# Mutating a nanobody against a nucleoside diphosphate kinase regulator

The target is the nucleoside diphosphate kinase regulator from *Inquilinus*: MSRSSLPKRPEIHVTAGDFDRLAALADAAADAFPAIADFLADELERAQIIDAAAAKGVVQMHSTVSYRDAETGDEHTVTLVYPEEADIEAGRLSVLTPVGVALIGLRRGQTITWVTPSGKPRNLTVTKIERAQAAA

The starting binder is a nanobody: QVQLVESGGGLVQPGGSLRLSCAASGFTFSSYVMNWYRQVPGQGLEWVTSIDLDGNTKYADSVKGRFTVSRDNPKSTVSLQMNSLKPEDTGVYYCMAVDDGPYGRLHWGQGTQVTVSS

Computed backbone of the complex, before any changes:
């Protein structure tokens, strides 16, 4: 296998409200889920903060997102939610998961590298974003 | 019908040792990252250790040097050797399996009680 592939880390954009709540979540999860909490914190550190008006077409919390796994070609559709709202049988994926963290802040067509629980790098590409829940 | 069944808990004096075992069924054990968690009275759920598909291990700082995790893929078991036990280690210990896939699908055991008391 070639080692020439580089991790893909496109610019990501997060609303101020989601940023604050996600940062608190990363802090709260550090003891129980240190690896995923670290990944979330790293993504938030590099994110560009945007207002809600600029978030159209960007994966935000409560967006319904379709993505493709680059290795298998499999396509998946999930709604990105906070952990207390998760129910994968209903299609609600917790942001505190490898793919959940990877999806936040992406636009359609972007590819990002995420890491499996065993440390294997994988790429996903966002293929569709459905309307995020309006700010309350 | 995924099952994770922990065993080996009990009462032990400070400084003592226990070995926990977790028997798994209903999934391809060798393709899961295995974890131990604990619920200490009055505290939240705490990650203790992980062992991945290749046998690489990670430990919480509070247990490094005292606890050793291992797995036996042919027997579909993960074990936790706990040495130099302290009263602070008292709690319910859970085995947890995470699929090495995109969703990080989790399966939890029922837990086994460990009590460290004189």
């Amino acid at each position: 296998m070639s080692r020439s592939s580089l991790p893909k880390r496109p610019e990501i954009h997060v609303t101020a409200g989601d940023f604050d709540r996600l940062a608190a979540l990363a802090d709260a999860a550090a003891d129980a889920f240190p690896a995923i909490a670290d990944f979330l914190a790293d993504e938030l550190e590099r994110a560009q903060i945007i207002d809600a008006a600029a978030a159209k077409g960007v994966v935000q919390m409560h967006s319904t997102v379709s993505y493709r796994d680059a290795e298998t070609g499999d396509e998946h559709t999930v709604t990105l939610v906070y952990p207390e709202e998760a129910d994968i049988e209903a299609g609600r994926l917790s942001v505190l998961t490898p793919v959940g963290v990877a999806l936040i802040g992406l636009r359609r067509g972007q590819t990002i590298t995420w890491v499996t629980p065993s440390g294997k790098p994988r790429n996903l590409t966002v293929t569709k974003i459905e309307r995020a829940q309006a700010a309350a | 019908q995924v099952q994770l069944v922990e065993s080996g808990g009990g009462l032990v004096q400070p400084g003592g040792s226990l070995r926990l075992s977790c028997a798994a069924s209903g999934f391809t054990f060798s393709s899961y990252v295995m974890n131990w968690y604990r619920q200490v009275p009055g505290q939240g759920l705490e990650w203790v250790t992980s062992i991945d598909l290749d046998g690489n291990t990670k430990y919480a700082d509070s247990v490094k040097g005292r606890f050793t995790v291992s797995r036996d893929n042919p027997k579909s078991t993960v074990s936790l050797q706990m040495n130099s036990l302290k009263p602070e280690d008292t709690g319910v210990y859970y085995c947890m399996a995470v699929d090495d896939g995109p969703y990080g699908r989790l399966h939890w055991g029922q837990g086994t009680q460990v009590t460290v008391s004189s």

The site on the target combines a nonpolar stretch (Ala32, Phe33 and Pro34), a loop presenting two hydroxyl groups (Thr116 and Ser118, flanking Pro117), and a largely hydrophobic patch (Val78, Ile88 and Leu93, beside His76). The nanobody meets the first with framework residues Tyr37 and Trp47, and the others with its complementarity-determining regions (CDRs). Residues are numbered sequentially along each chain, not by an antibody scheme.

Every structure and outcome here is computed, and none rests on a binding measurement. Each design is compared with the baseline, the best sequence up to that point.

## Design 1: L53S

Binder Leu53, in CDR2, only grazes target Ser118. Replacing it with serine decreases predicted affinity, and leucine stays. Ser53 makes the same marginal contact, so the contacts do not explain the loss.

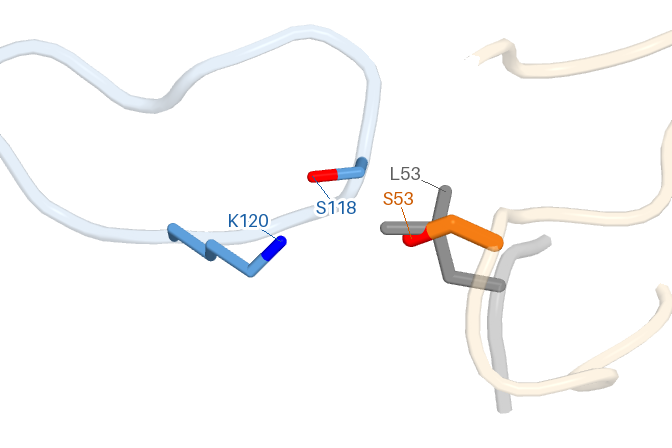
L53S is shown near target Ser118 and Lys120, with the old side chain gray, the new one orange and target residues blue. Throughout, dashed lines are the polar contacts of just the one model drawn; the text follows the consensus of the predictions, so the two can differ.

## Design 2: D100R

In CDR3, binder Asp100 lies against target Ser118 and hydrogen-bonds to Thr116, Ser118 and the Ser118 backbone. Arginine here is predicted to be severely damaging and is rejected. The binder can no longer be placed reliably, probably because a long cation cannot replace a compact hydrogen-bond acceptor.

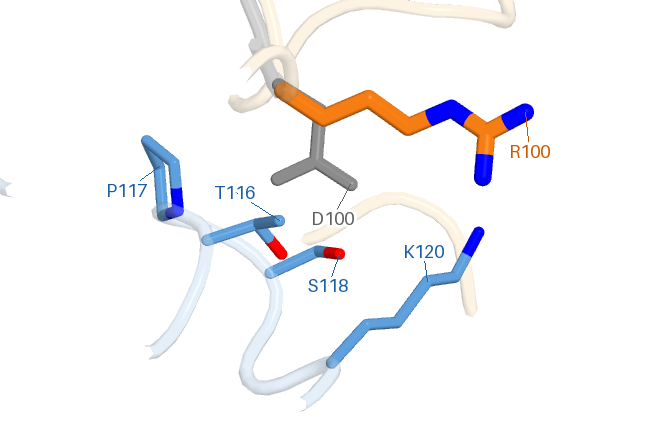
D100R is overlaid on the earlier design's pose, beside target Thr116, Pro117, Ser118 and Lys120.

## Design 3: L53I and G101S

Both binder residues make slight contacts, Leu53 with target Ser118 and Gly101, in CDR3, with Trp114 and Pro117. Predicted affinity decreases, so the baseline stands. The modelled complex is too uncertain to interpret, and the loss cannot be assigned to either mutation alone.

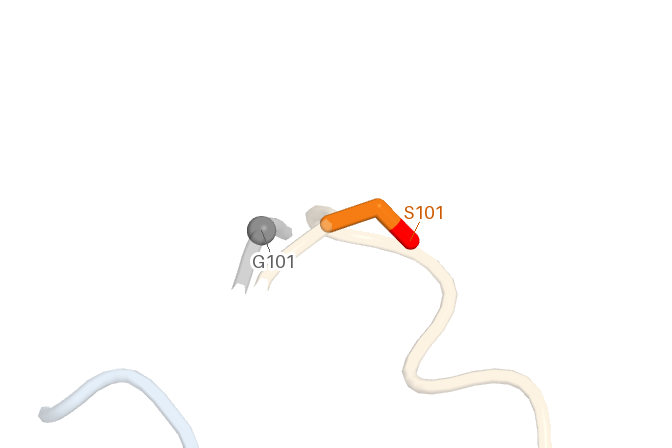
G101S is shown with no target residue near enough to draw.

## Design 4: V33S

Binder Val33, in CDR1, rests against target Pro117 and Ser118. The change to serine is predicted to be damaging, and valine is retained. No dependable binding geometry emerges. A plausible cause is the loss of the methyl groups that cover the proline ring.

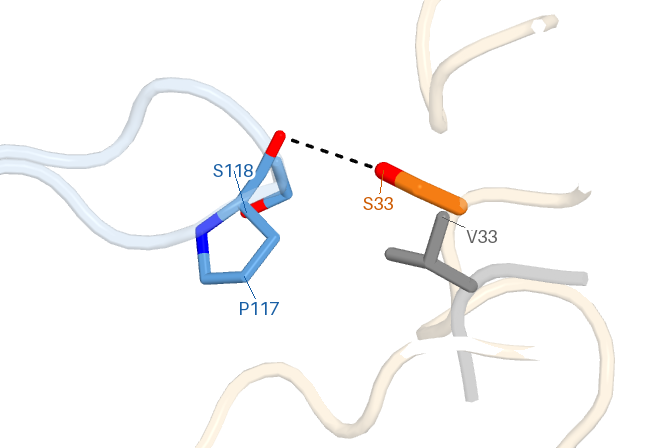
V33S is shown with target Pro117 and Ser118.

## Design 5: P102L

Binder Pro102, in CDR3, contacts target Val99 and Trp114 and shares a backbone hydrogen bond with Val99. With leucine, predicted affinity decreases sharply, and the mutation is dropped. The binder's placement becomes uncertain. Proline restricts backbone rotation, so it may hold CDR3 in a shape that leucine cannot maintain.

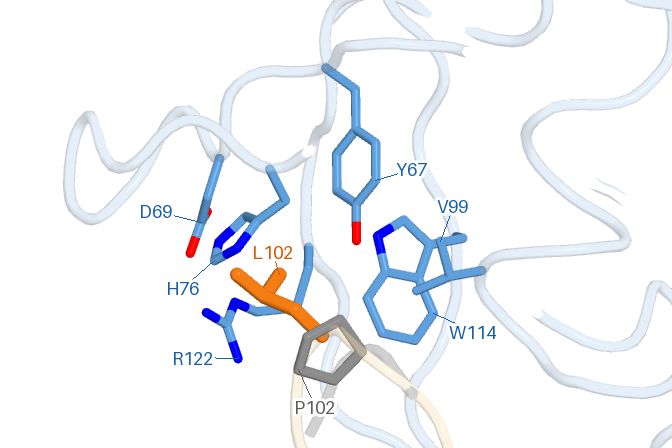
P102L is shown among target residues including His76, Val99 and Trp114.

## Design 6: L53F

This mutation puts an aromatic ring where binder Leu53 brushes target Ser118. It is predicted to be tolerated, but offers no gain and is not kept. Phe53 lies against target Ser118 and Lys120, while binder Pro102 loses its backbone hydrogen bond to target Val99. The two effects may cancel.

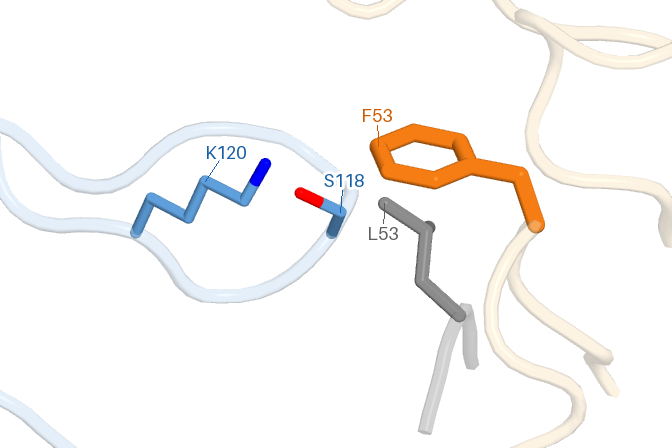
L53F is shown beside target Ser118 and Lys120.

## Design 7: D100W

Tryptophan replaces binder Asp100, the hydrogen-bond partner of target Thr116 and Ser118. Predicted affinity decreases greatly, so aspartate remains. As with arginine, the model finds no convincing arrangement. That two different bulky residues fail suggests that this target loop favors a small acceptor.

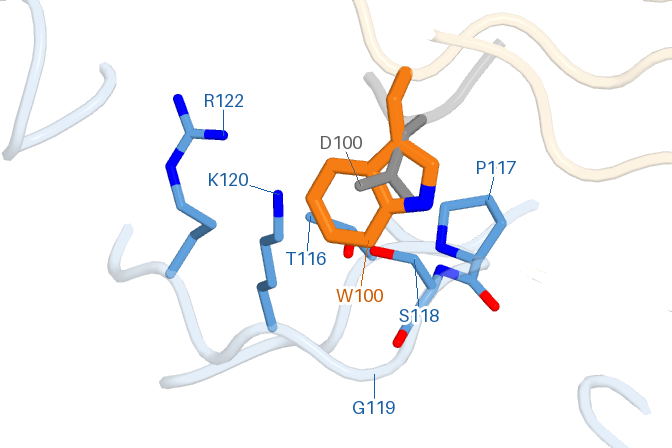
D100W is overlaid on the earlier design's pose, with target Thr116 through Lys120 and Arg122.

## Design 8: D99M

Binder Asp99, in CDR3, has only a glancing contact with target Pro117. Methionine leaves predicted affinity essentially unchanged and is not adopted. Met99 touches Pro117 just as lightly, which suggests that this position, unlike its neighbor, does not need a carboxylate.

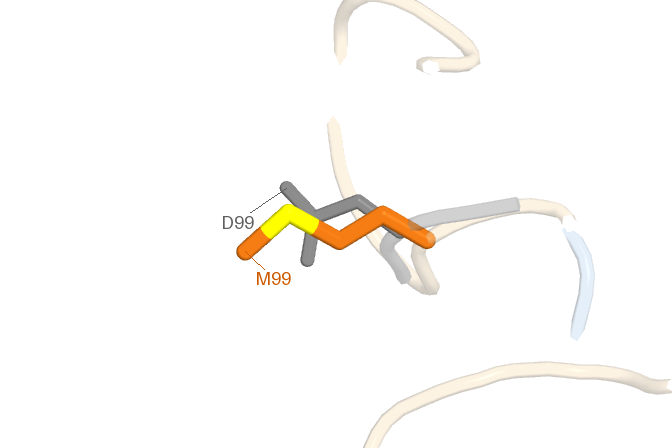
D99M is shown with no target residue within drawing range.

## Design 9: G101I and Y103V

Binder Gly101 skims target Trp114 and Pro117, while Tyr103, also in CDR3, hydrogen-bonds to His76 and nestles against Val78, Ile88 and Leu93. The pair of mutations is predicted to be highly damaging and is discarded. No reliable complex results. Valine lacks tyrosine's reach and hydroxyl, and isoleucine may strain the loop, but their effects cannot be separated.

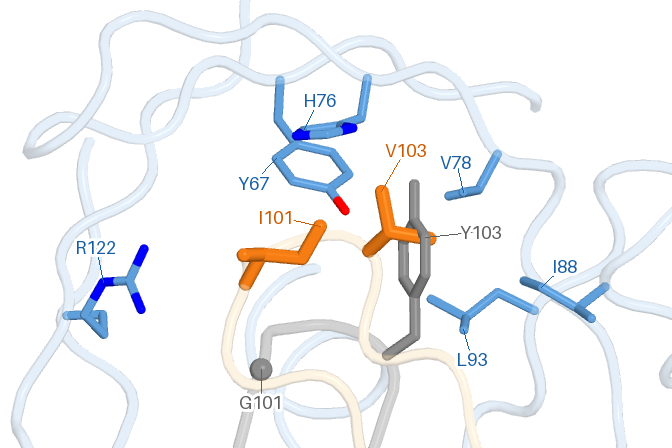
Y103V and G101I are shown with target residues including His76, Val78, Ile88 and Leu93.

## Design 10: D52I and D99E

Binder Asp52, in CDR2, sits against target Ser118, and binder Asp99 grazes Pro117. Predicted affinity increases, and both mutations enter the baseline.

Ile52 touches Ser118 only lightly, and Glu99 remains marginal to Pro117, so the contacts do not account for the gain. Removing a charge at position 52 might lower the cost of shedding water on binding, but neither mutation is tested alone.

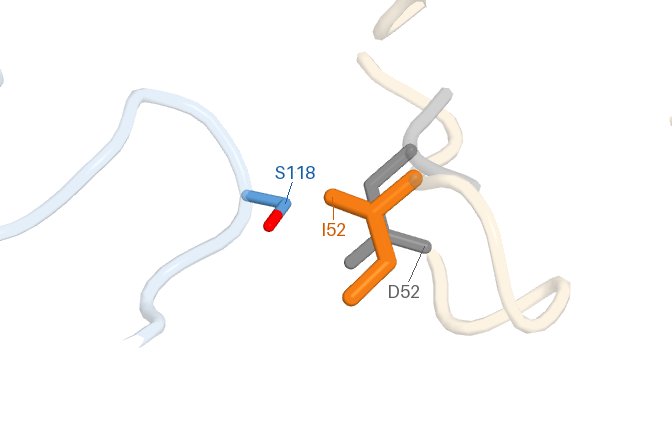
D52I is shown next to target Ser118.

## Design 11: G101K and G104N

In the new baseline, binder Gly101 lightly touches target Pro98, Trp114 and Pro117, and Gly104, further along CDR3, brushes Pro98. Mutating both decreases predicted affinity, and neither change is kept.

Asn104 settles against Pro98, but Lys101 finds no stable partner. Binder Tyr103 gains packing with target His76 and loses it with Leu93, and the backbone bond from binder Pro102 to target Val99 disappears. These shifts suggest that the loop rearranges.

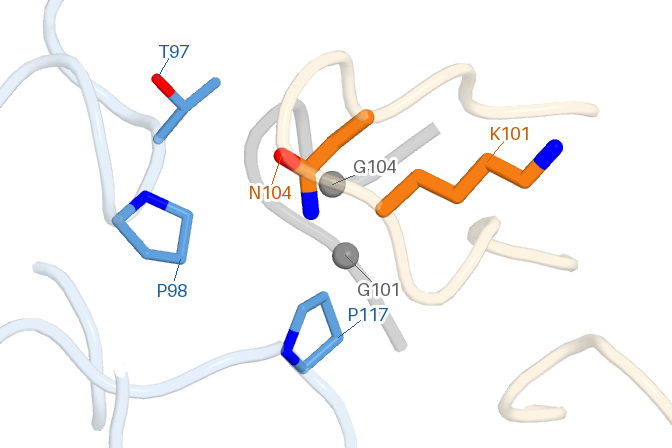
G104N and G101K are shown with target Thr97, Pro98 and Pro117.

## Design 12: G101A

Alanine adds a single methyl group to binder Gly101, at the fringe of target Pro98, Trp114 and Pro117. The mutation is predicted to be damaging, so glycine stays.

Ala101 keeps only a faint contact with Pro117, and binder Pro102 again loses its backbone bond. Every design replacing Gly101 has fared worse, and this one isolates the position. The loop may need a conformation that glycine adopts most easily.

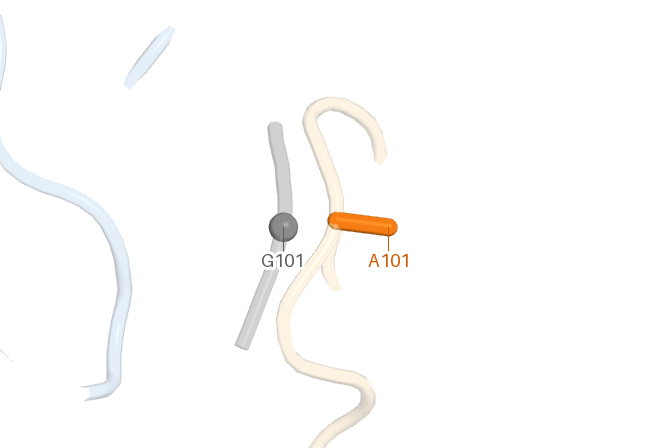
G101A is shown without target residues, as none lies close enough.

## Design 13: Y103W

In the current baseline, binder Tyr103 contacts target Ile88 and Leu93 but lacks its earlier hydrogen bond to His76. Tryptophan is predicted to be tolerated, with no clear advantage, and tyrosine is retained. Trp103 keeps both contacts, leans on His76 and hydrogen-bonds to target Tyr67. The patch seems to accept either large aromatic side chain.

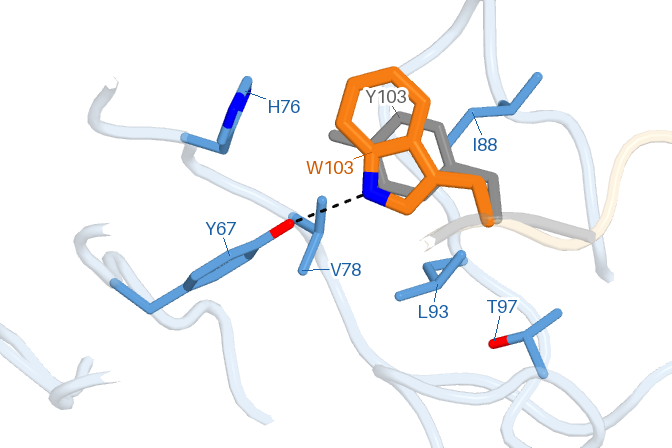
Y103W is shown among target Tyr67, His76, Val78, Ile88, Leu93 and Thr97.

## Design 14: L106M

Binder Leu106, near the end of CDR3, scarcely reaches target Phe33. Methionine is predicted to be advantageous and joins the baseline. Met106 makes fuller contact with Phe33, probably because its longer, unbranched chain can adapt to the aromatic ring.

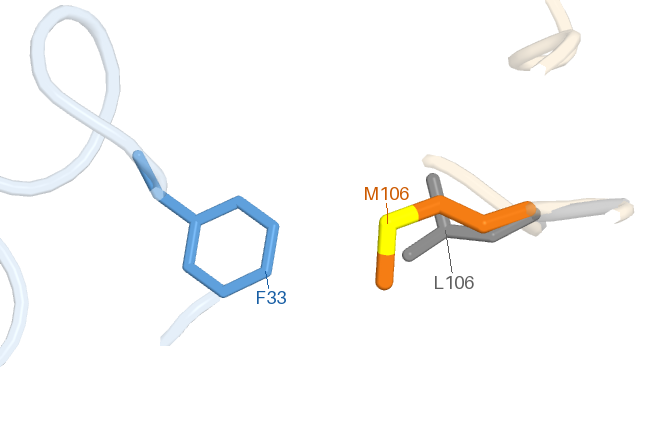
L106M is shown beside target Phe33.

## Design 15: G104Y

Binder Gly104 makes only slight contact with target Pro98 and Pro117. With tyrosine in its place, predicted affinity increases, and the mutation is carried forward.

Tyr104 fits against target Phe33, Ile36, Thr97, Pro98 and Pro117, and binder Tyr103 regains its hydrogen bond to His76. In exchange, binder Tyr37 loses its packing with Phe33, and binder Pro102 loses both its packing and its backbone bond with Val99. Covering a mostly nonpolar surface with the new ring apparently outweighs these losses.

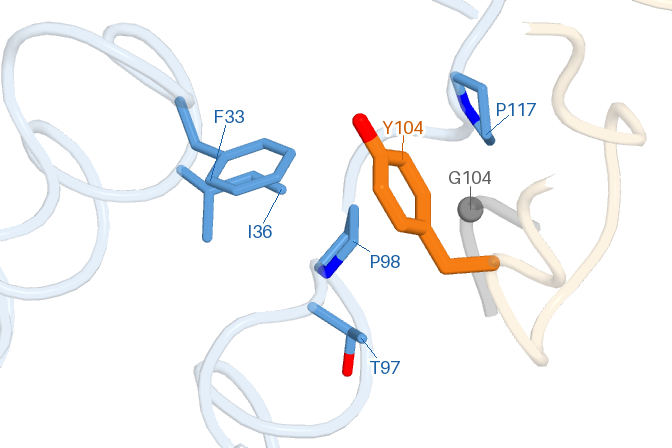
G104Y is shown with target Phe33, Ile36, Thr97, Pro98 and Pro117.

## The resulting nanobody

The best design combines D52I, D99E, G104Y and L106M. Its predicted affinity is far higher than that of the starting nanobody, and its interface is modelled with confidence.

Its sequence is: QVQLVESGGGLVQPGGSLRLSCAASGFTFSSYVMNWYRQVPGQGLEWVTSIILDGNTKYADSVKGRFTVSRDNPKSTVSLQMNSLKPEDTGVYYCMAVEDGPYYRMHWGQGTQVTVSS

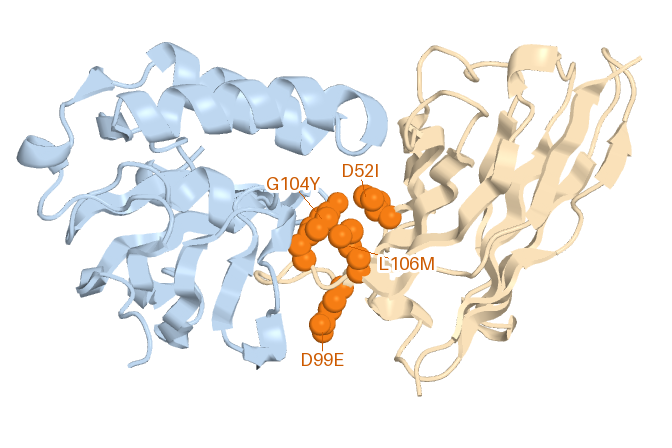
The final complex is shown with the target pale blue, the binder pale orange and the side chains that differ from the start as orange spheres.

## What this target wants from a binder

The predictions favor a compact polar anchor alongside hydrophobic packing. Binder Asp100 supplies the anchor, hydrogen-bonding to target Thr116 and Ser118 and, in the final model, forming a salt bridge with Lys120. The preferred packing comes from a large aromatic at binder position 103 for the patch around target Ile88, tyrosine at 104 for the surface between Phe33 and Pro98, and methionine at 106 for Phe33.

In support, binder Val33 and Val98 cover target Pro117, binder Tyr37 and Trp47 hold the stretch around target Ala32, and binder Arg105 pairs with target Glu89. Of these, only Val33 is probed by mutation. Binder Ile52 and Glu99 are favored as a pair, and position 53 accepts leucine or phenylalanine.

The predictions argue against bulky replacements for Asp100, serine at positions 33 or 53, and changes to Gly101 or Pro102, which probably shape the binder's CDR3 to fit the site.